Nanobody design against a putative zinc ribbon domain-containing protein from Daejeonella

Target sequence: MENKNLCQSCSMPIEIDHVKGSEIDGSKSSEYCMYCYENGAFKEPGMSLGQMISVVETQMEKMNLPLKLIEASINKIPKLSRWKI

Starting nanobody, numbered sequentially along the chain: EVQLVESGGGLVQAGGSLRLSCAASGFTIGSYSTYWYRQAPGKEREWVAAILKRGIIVYADSVKGRFTISRDNSKNTVYLQMNSLKPEDTAVYYCNVYDISGDGRTVDYWGQGTQVTVSS

Every structure and binding outcome here is a prediction from a modeled interface, not a measurement.

1. Q: The binder's Leu52 in CDR2 rests against target Ile53, Glu57 and Ile74, and its Tyr98 in CDR3 against target Gln51 and Ser54. What do L52F and Y98L do?
A: The candidate underperforms the starting sequence in silico, so that sequence remains the parent. Both new residues keep the old partners, but binder Tyr35, Tyr37 and Ile56 lose contacts, suggesting that the altered shapes disturb the surrounding fit.

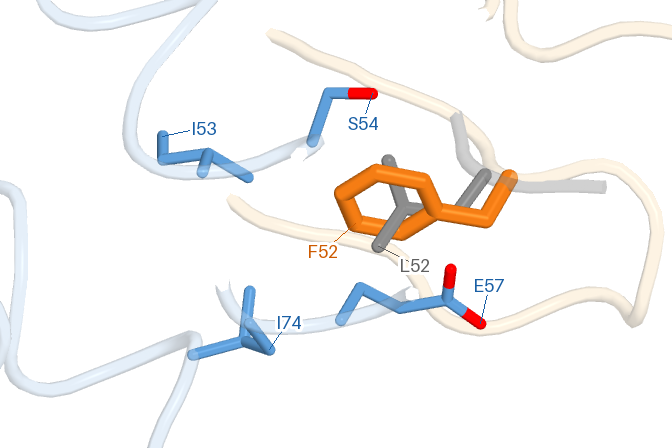
L52F beside target Ile53, Ser54, Glu57 and Ile74, with the old side chain gray, the new one orange and target residues blue. Each close-up shows one of several predicted models, with close polar atoms joined by dashes; the text follows the consensus of the predictions, so the two can differ.

2. Q: Tyr35 in CDR1 touches target Gly50 and Ile53 and hydrogen-bonds to the Gly50 backbone, while Gly102 in CDR3 only grazes target Thr58 and Lys62. How do Y35F and G102F fare?
A: They outperform the parent sequence in silico, and both carry forward. Phe35 keeps the packing without the hydrogen bond. Phe102 lies against target Thr58, Glu61 and Lys62, with a backbone hydrogen bond to Lys62. This added surface probably helps, though neither change is tested alone.

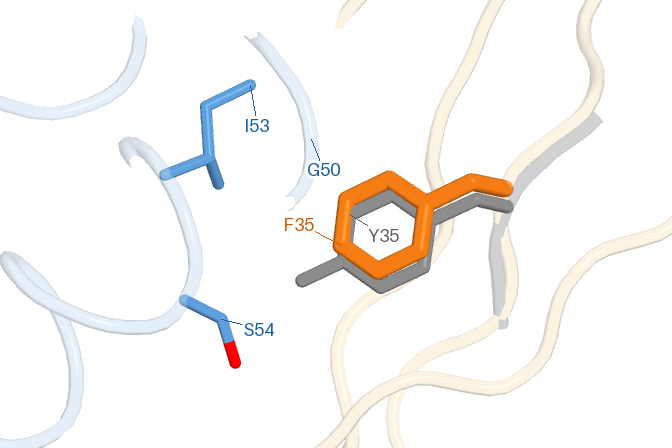
Y35F beside target Gly50, Ile53 and Ser54.

3. Q: In CDR3, Tyr98 meets target Gln51 and Ser54, and Ile100 covers target Ser54, Val55 and Thr58, with a backbone hydrogen bond to Thr58. What follows from Y98Q and I100H?
A: In silico, the pair underperforms and is dropped. Gln98 hydrogen-bonds to the target's Gln51 backbone, and His100 makes backbone bonds with target Ser54 and Val55. However, binder Phe102 leaves target Thr58 and Glu61 for Val55, so the new bonds may not repay the displaced packing.

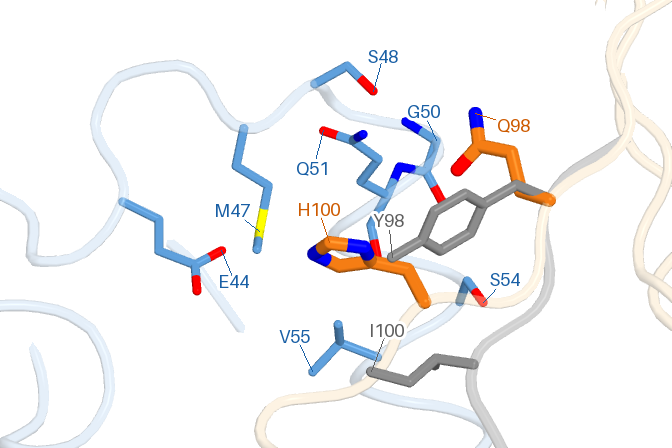
I100H and Y98Q near target Gly50, Gln51, Ser54 and Val55.

4. Q: Binder Phe35 sits on target Gly50 and Ile53, and binder Ile100 on target Ser54, Val55 and Thr58. What happens with F35V and I100Q?
A: This candidate falls far below the parent sequence in silico and is discarded. No reliable binding arrangement emerges. Shrinking one hydrophobic side chain and making another polar plausibly removes too much packing.

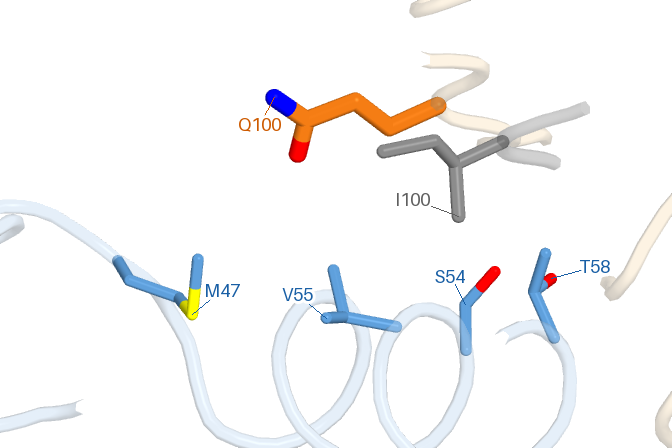
I100Q near target Met47, Ser54, Val55 and Thr58.

5. Q: Binder Leu52 touches target Ile53, Glu57 and Ile74, while binder Ile100 and Phe102 cover the target helix from Ser54 to Lys62. What about L52R, I100M and F102E?
A: They underperform severely in silico, and the parent sequence stays. The nanobody cannot be placed with confidence. Possible causes include a charge beside target Ile53 and Ile74, and repulsion between the new Glu102 and target Glu61.

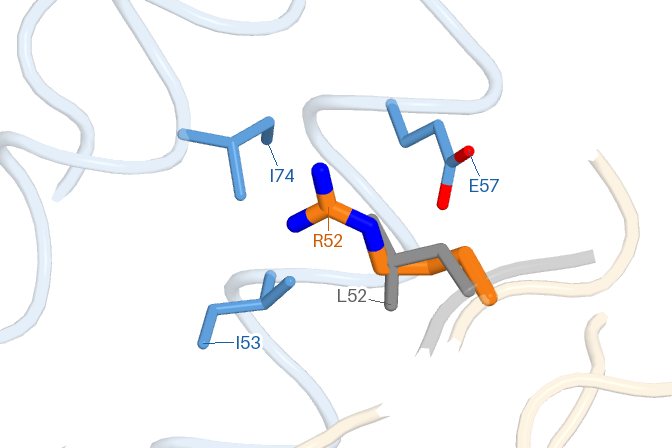
L52R beside target Ile53, Glu57 and Ile74.

6. Q: The binder's Phe35 contacts target Gly50 and Ile53, and its Phe102 contacts target Thr58, Glu61 and Lys62. How do F35L and F102W compare?
A: By a wide margin, they underperform in silico and are not kept. The modeled arrangement is too uncertain to show contacts. Both replacements are hydrophobic, which hints that shape also matters at one or both sites.

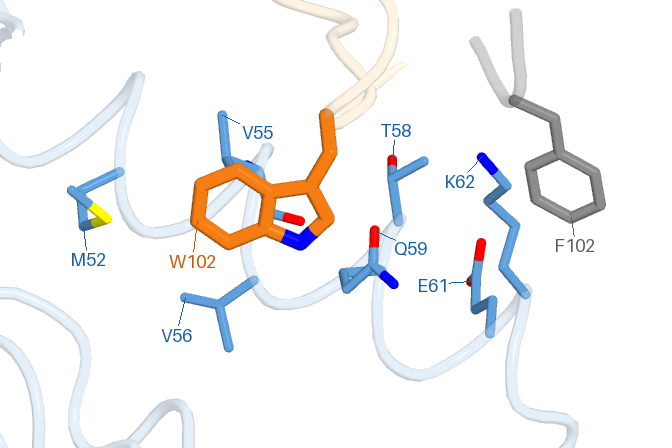
F102W laid onto the parent's pose, near target Val55, Thr58, Glu61 and Lys62.

7. Q: Ser33 in CDR1 hydrogen-bonds to target Glu57, binder Tyr98 touches target Gln51 and Ser54, and binder Phe102 touches target Thr58, Glu61 and Lys62. What comes of S33Y, Y98L and F102L?
A: The trio greatly underperforms in silico and is set aside. No dependable complex is predicted. Tyrosine may crowd the small serine's site, while the leucines offer less surface than the rings they replace.

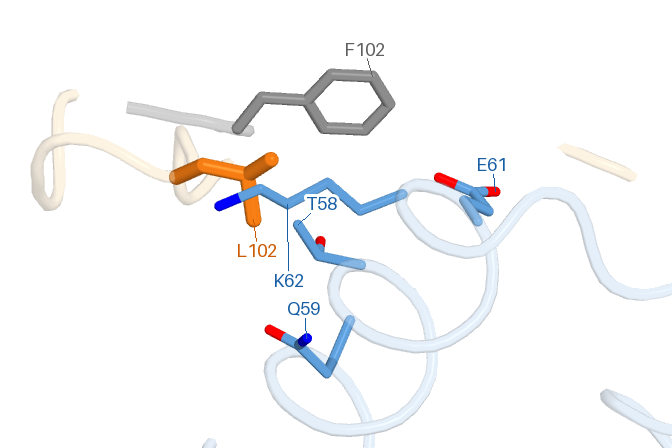
F102L laid onto the parent's pose, near target Thr58, Gln59, Glu61 and Lys62.

8. Q: Binder Phe35 lies on target Gly50 and Ile53, and Ser101 in CDR3 just brushes target Thr58. What is the effect of F35H and S101D?
A: The candidate outperforms in silico and becomes the parent sequence. His35 retains the packing and hydrogen-bonds to target Ser54 and the Gly50 backbone. Binder Lys53 gains a salt bridge to target Glu57 and a hydrogen bond to Thr58. A polar ring seems to suit this site, although Asp101, still at the fringe, could contribute indirectly.

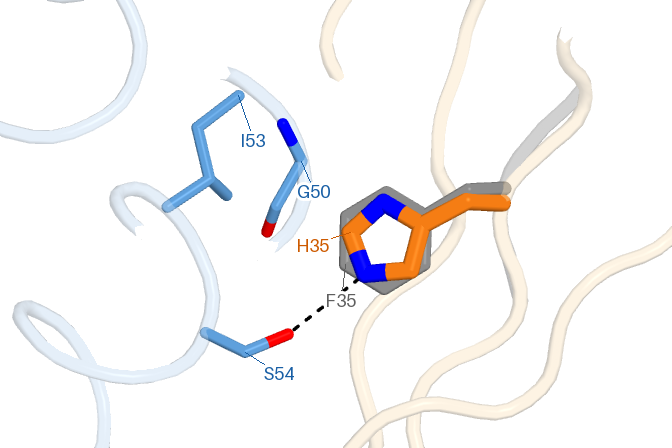
F35H beside target Gly50, Ile53 and Ser54.

9. Q: Binder His35 engages target Gly50, Ile53 and Ser54, whereas Ile57 in CDR2 hardly reaches target Asn75. How do H35R and I57L perform?
A: They underperform heavily in silico, and neither is retained. With no trustworthy placement to inspect, one guess is that long, charged arginine cannot fit where a flat ring meets the helix.

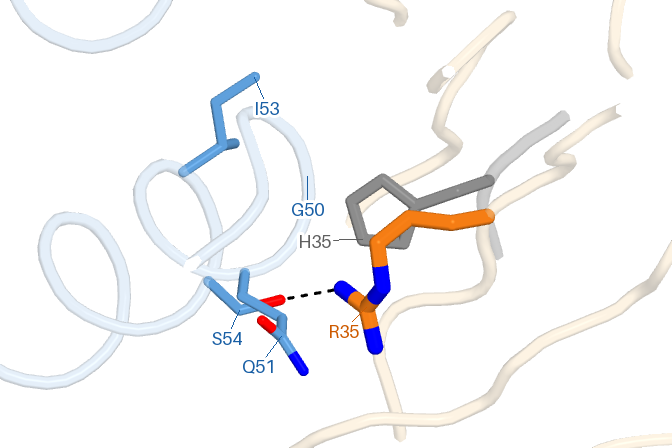
H35R near target Gly50, Gln51, Ile53 and Ser54.

10. Q: Ser31 in CDR1 has no consistent target contact, binder His35 bonds to target Gly50 and Ser54, and binder Ile100 touches target Val55 and Thr58. What do S31T, H35Y and I100V yield?
A: The combination underperforms in silico, leaving the parent sequence in place. Thr31 stays uninvolved, Tyr35 lacks the Ser54 bond, and Val100 packs against target Ser54 and Val55 but no longer Thr58. Binder Lys53 also loses its bonds to target Glu57 and Thr58. Together these losses probably explain the decline.

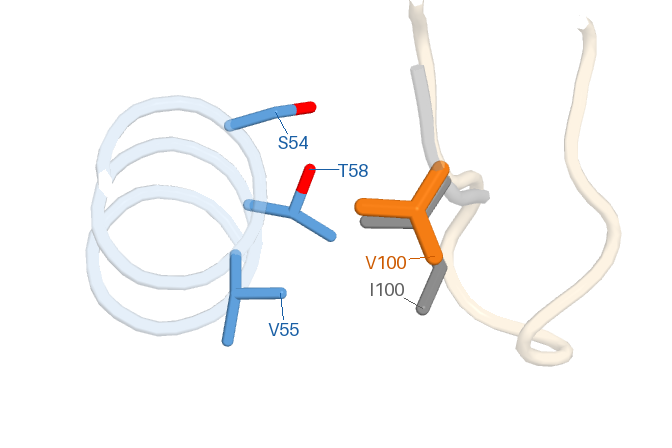
I100V beside target Ser54, Val55 and Thr58.

11. Q: Ile56 in CDR2 nestles among target Leu67, Ile70, Glu71 and Ile74, while binder His35 and Tyr98 meet the target helix from Gly50 to Ser54. What about H35Q, I56F and Y98Q?
A: In silico they underperform drastically and are rejected. The prediction settles on no clear arrangement. Swapping two rings for flexible glutamines may weaken the central packing, but the effect of Phe56 cannot be separated.

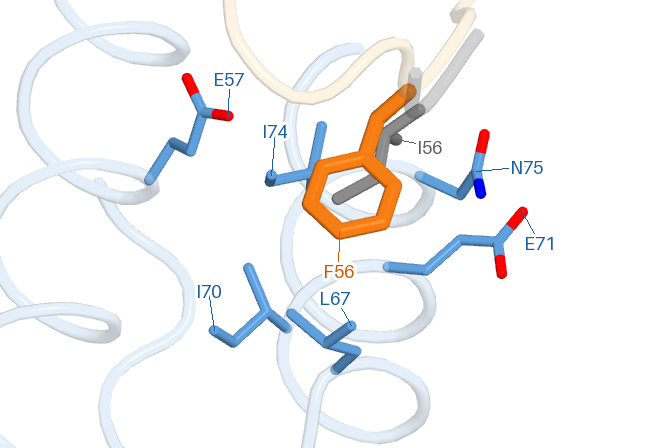
I56F near target Leu67, Ile70, Glu71 and Ile74.

12. Q: In CDR1, Ser31 lacks a regular partner, Ser33 bonds to target Glu57, and His35 bonds to target Gly50 and Ser54. How do S31T, S33N and H35Y fare?
A: This set outperforms the parent sequence in silico, and all three changes carry forward. Asn33 bridges target Ser54 and Glu57, and Tyr35 hydrogen-bonds to target Gly50 and Ser54, though binder Trp47 and Lys53 lose some contacts. Candidate 10 shares S31T and H35Y, so the difference points to asparagine's longer reach, the retention of Ile100, or both.

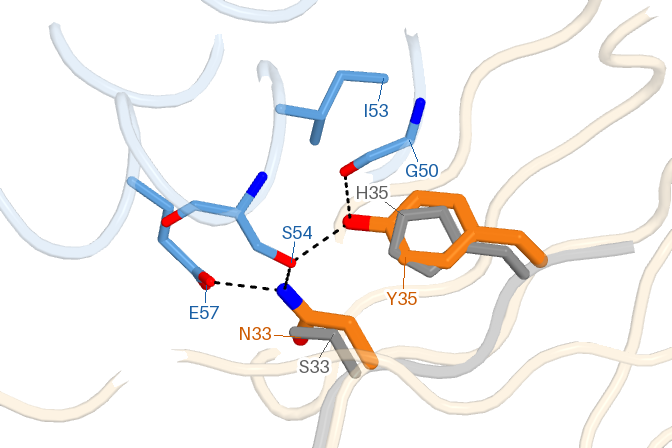
H35Y and S33N beside target Gly50, Ile53, Ser54 and Glu57.

13. Q: Lys53 in CDR2 forms a salt bridge with target Glu57, and binder Phe102 covers target Thr58, Glu61 and Lys62. What results from K53R and F102L?
A: The candidate underperforms in silico and goes no further. Arg53 pairs with both target Glu57 and Glu61, but Leu102 touches only Lys62, and binder Ile100 stops packing against target Thr58. The added charge pairing apparently cannot offset the lost packing.

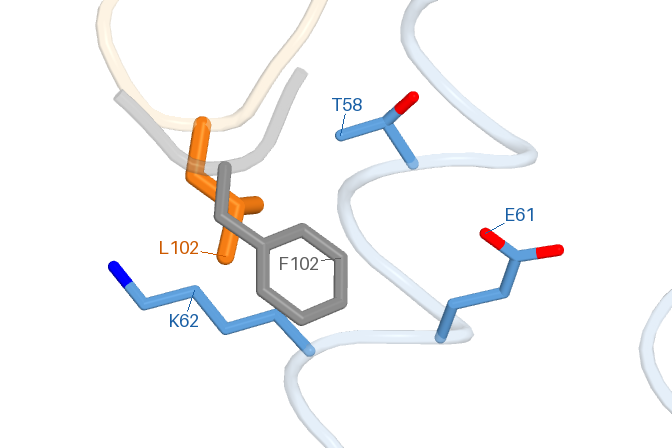
F102L beside target Thr58, Glu61 and Lys62.

14. Q: Binder Ile56 contacts target Leu67, Glu71 and Ile74, and binder Phe102 contacts target Thr58, Glu61 and Lys62. What do I56W and F102V do?
A: They roughly match the parent sequence in silico and are not adopted. Trp56 trades target Ile74 for Ile70, and Val102 holds only target Lys62, backbone hydrogen bond included. Tryptophan might compensate for the smaller valine, but the contacts do not clearly explain the tie.

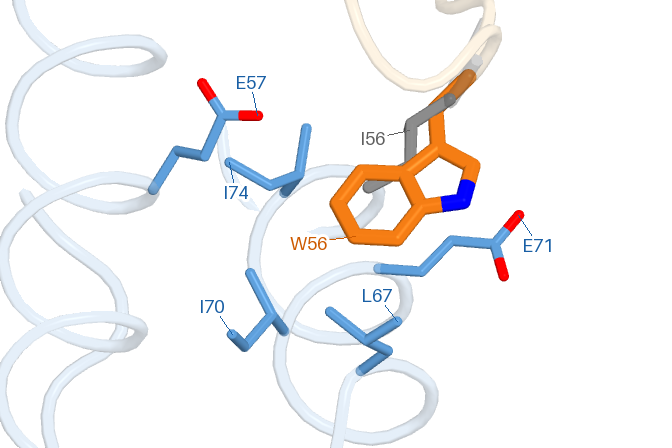
I56W near target Leu67, Ile70, Glu71 and Ile74.

15. Q: Binder Tyr35 engages target Gly50, Ile53 and Ser54, and binder Leu52 leans on target Ile53 and Glu57. What happens with Y35R and L52G?
A: The pair underperforms sharply in silico, so the parent sequence stands. No credible complex is modeled. Glycine removes a side chain and arginine introduces a charge, probably undermining the hydrophobic cover over target Ile53.

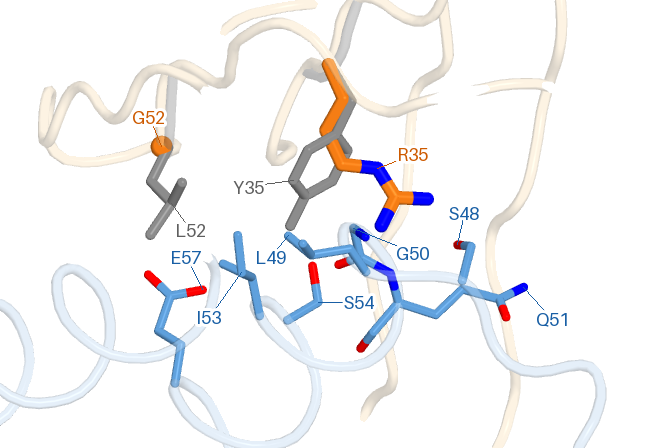
Y35R and L52G laid onto the parent's pose, near target Gly50, Ile53, Ser54 and Glu57.

16. Q: Val58 in CDR2 touches target Pro78, binder Phe102 spans target Thr58, Glu61 and Lys62, and Arg105 in CDR3 has no lasting contact. How do V58I, F102L and R105S compare?
A: In silico, they underperform and are dropped. Ile58 meets target Ile53 and Ile74 instead, binder Trp47 loses target Ile53, and Ser105 remains unengaged. Leu102 again reaches only target Lys62, making lost ring packing a likely contributor, as in candidate 13.

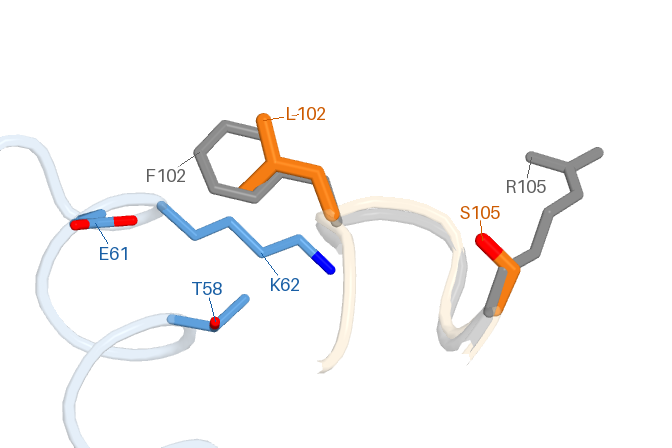
F102L and R105S, with target Thr58, Glu61 and Lys62.

17. Q: Binder Leu52 rests on target Ile53 and Glu57, and binder Tyr98 on target Gln51 and Ser54. What follows from L52F and Y98D?
A: The candidate underperforms by a large margin in silico and is discarded. Phe52 adds contacts with target Ser54 and Ile74, but Asp98 offers only a hydrogen bond to Ser54. Binder Asn33 and Tyr35 lose bonds to target Ser54 and Gly50, respectively. As in candidate 1, enlarging residue 52 while removing the ring at 98 seems to unsettle nearby contacts.

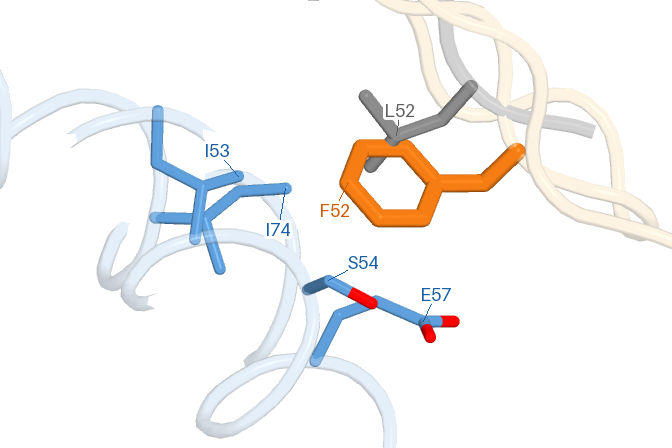
L52F beside target Ile53, Ser54, Glu57 and Ile74.

18. Q: The binder's Tyr35 meets target Gly50, Ile53 and Ser54, and its Phe102 meets target Thr58, Glu61 and Lys62. What comes of Y35T and F102W?
A: They greatly underperform the parent sequence in silico, and neither is kept. Thr35 scarcely reaches target Gly50, and Trp102 has no stable contact. Threonine is probably too short, and tryptophan may not fit where phenylalanine does.

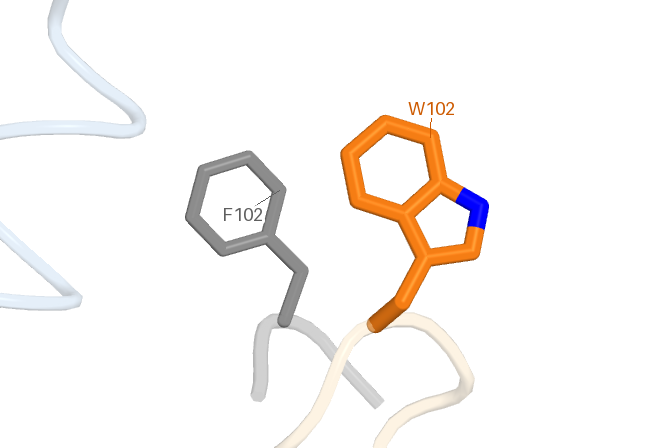
F102W with the parent binder laid onto the new pose, where no target residue is close enough to be drawn.

The best design is candidate 12, which far outperforms the starting nanobody in silico and has a confidently predicted interface. It carries S31T, S33N, S101D and G102F, with position 35 back at tyrosine.

Final sequence: EVQLVESGGGLVQAGGSLRLSCAASGFTIGTYNTYWYRQAPGKEREWVAAILKRGIIVYADSVKGRFTISRDNSKNTVYLQMNSLKPEDTAVYYCNVYDIDFDGRTVDYWGQGTQVTVSS

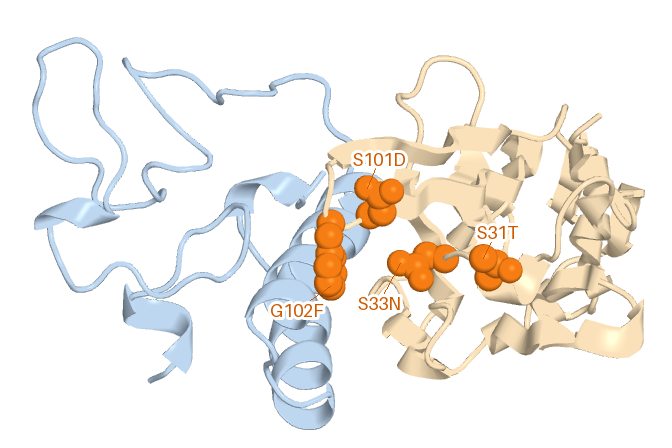
The final complex, with the target pale blue, the binder pale orange and side chains that differ from the start as orange spheres.

The predictions favor a binder that follows the target helix from Gly50 to Lys62 with close packing and well-placed hydrogen bonds. At binder position 35 they favor a ring, especially tyrosine or histidine, which can also bond to target Gly50 and Ser54. A compact polar residue at 33, asparagine in the best design, bridges target Ser54 and Glu57. In CDR3, aromatic Tyr98, branched Ile100 and aromatic Phe102 extend the packing along the helix.

Around this core, the binder's hydrophobic Trp47, Leu52, Ile56 and Val58 cover target Leu49, Ile53, Leu67, Ile74 and Pro78, and its Tyr37 bonds to target Ser48 and Gly50. Binder Lys53, Arg54 and Asp61 supply opposite charges to target Glu57, Glu61 and Lys79.

The predictions disfavor candidates that lose the ring at 35 or 98, replace Leu52 or Ile100, put a bulky residue at 33, or place leucine, glutamate or tryptophan at 102. Every candidate combines changes, so these preferences are inferred from patterns rather than isolated effects. Overall, the models favor new polar bonds when the existing packing is largely preserved.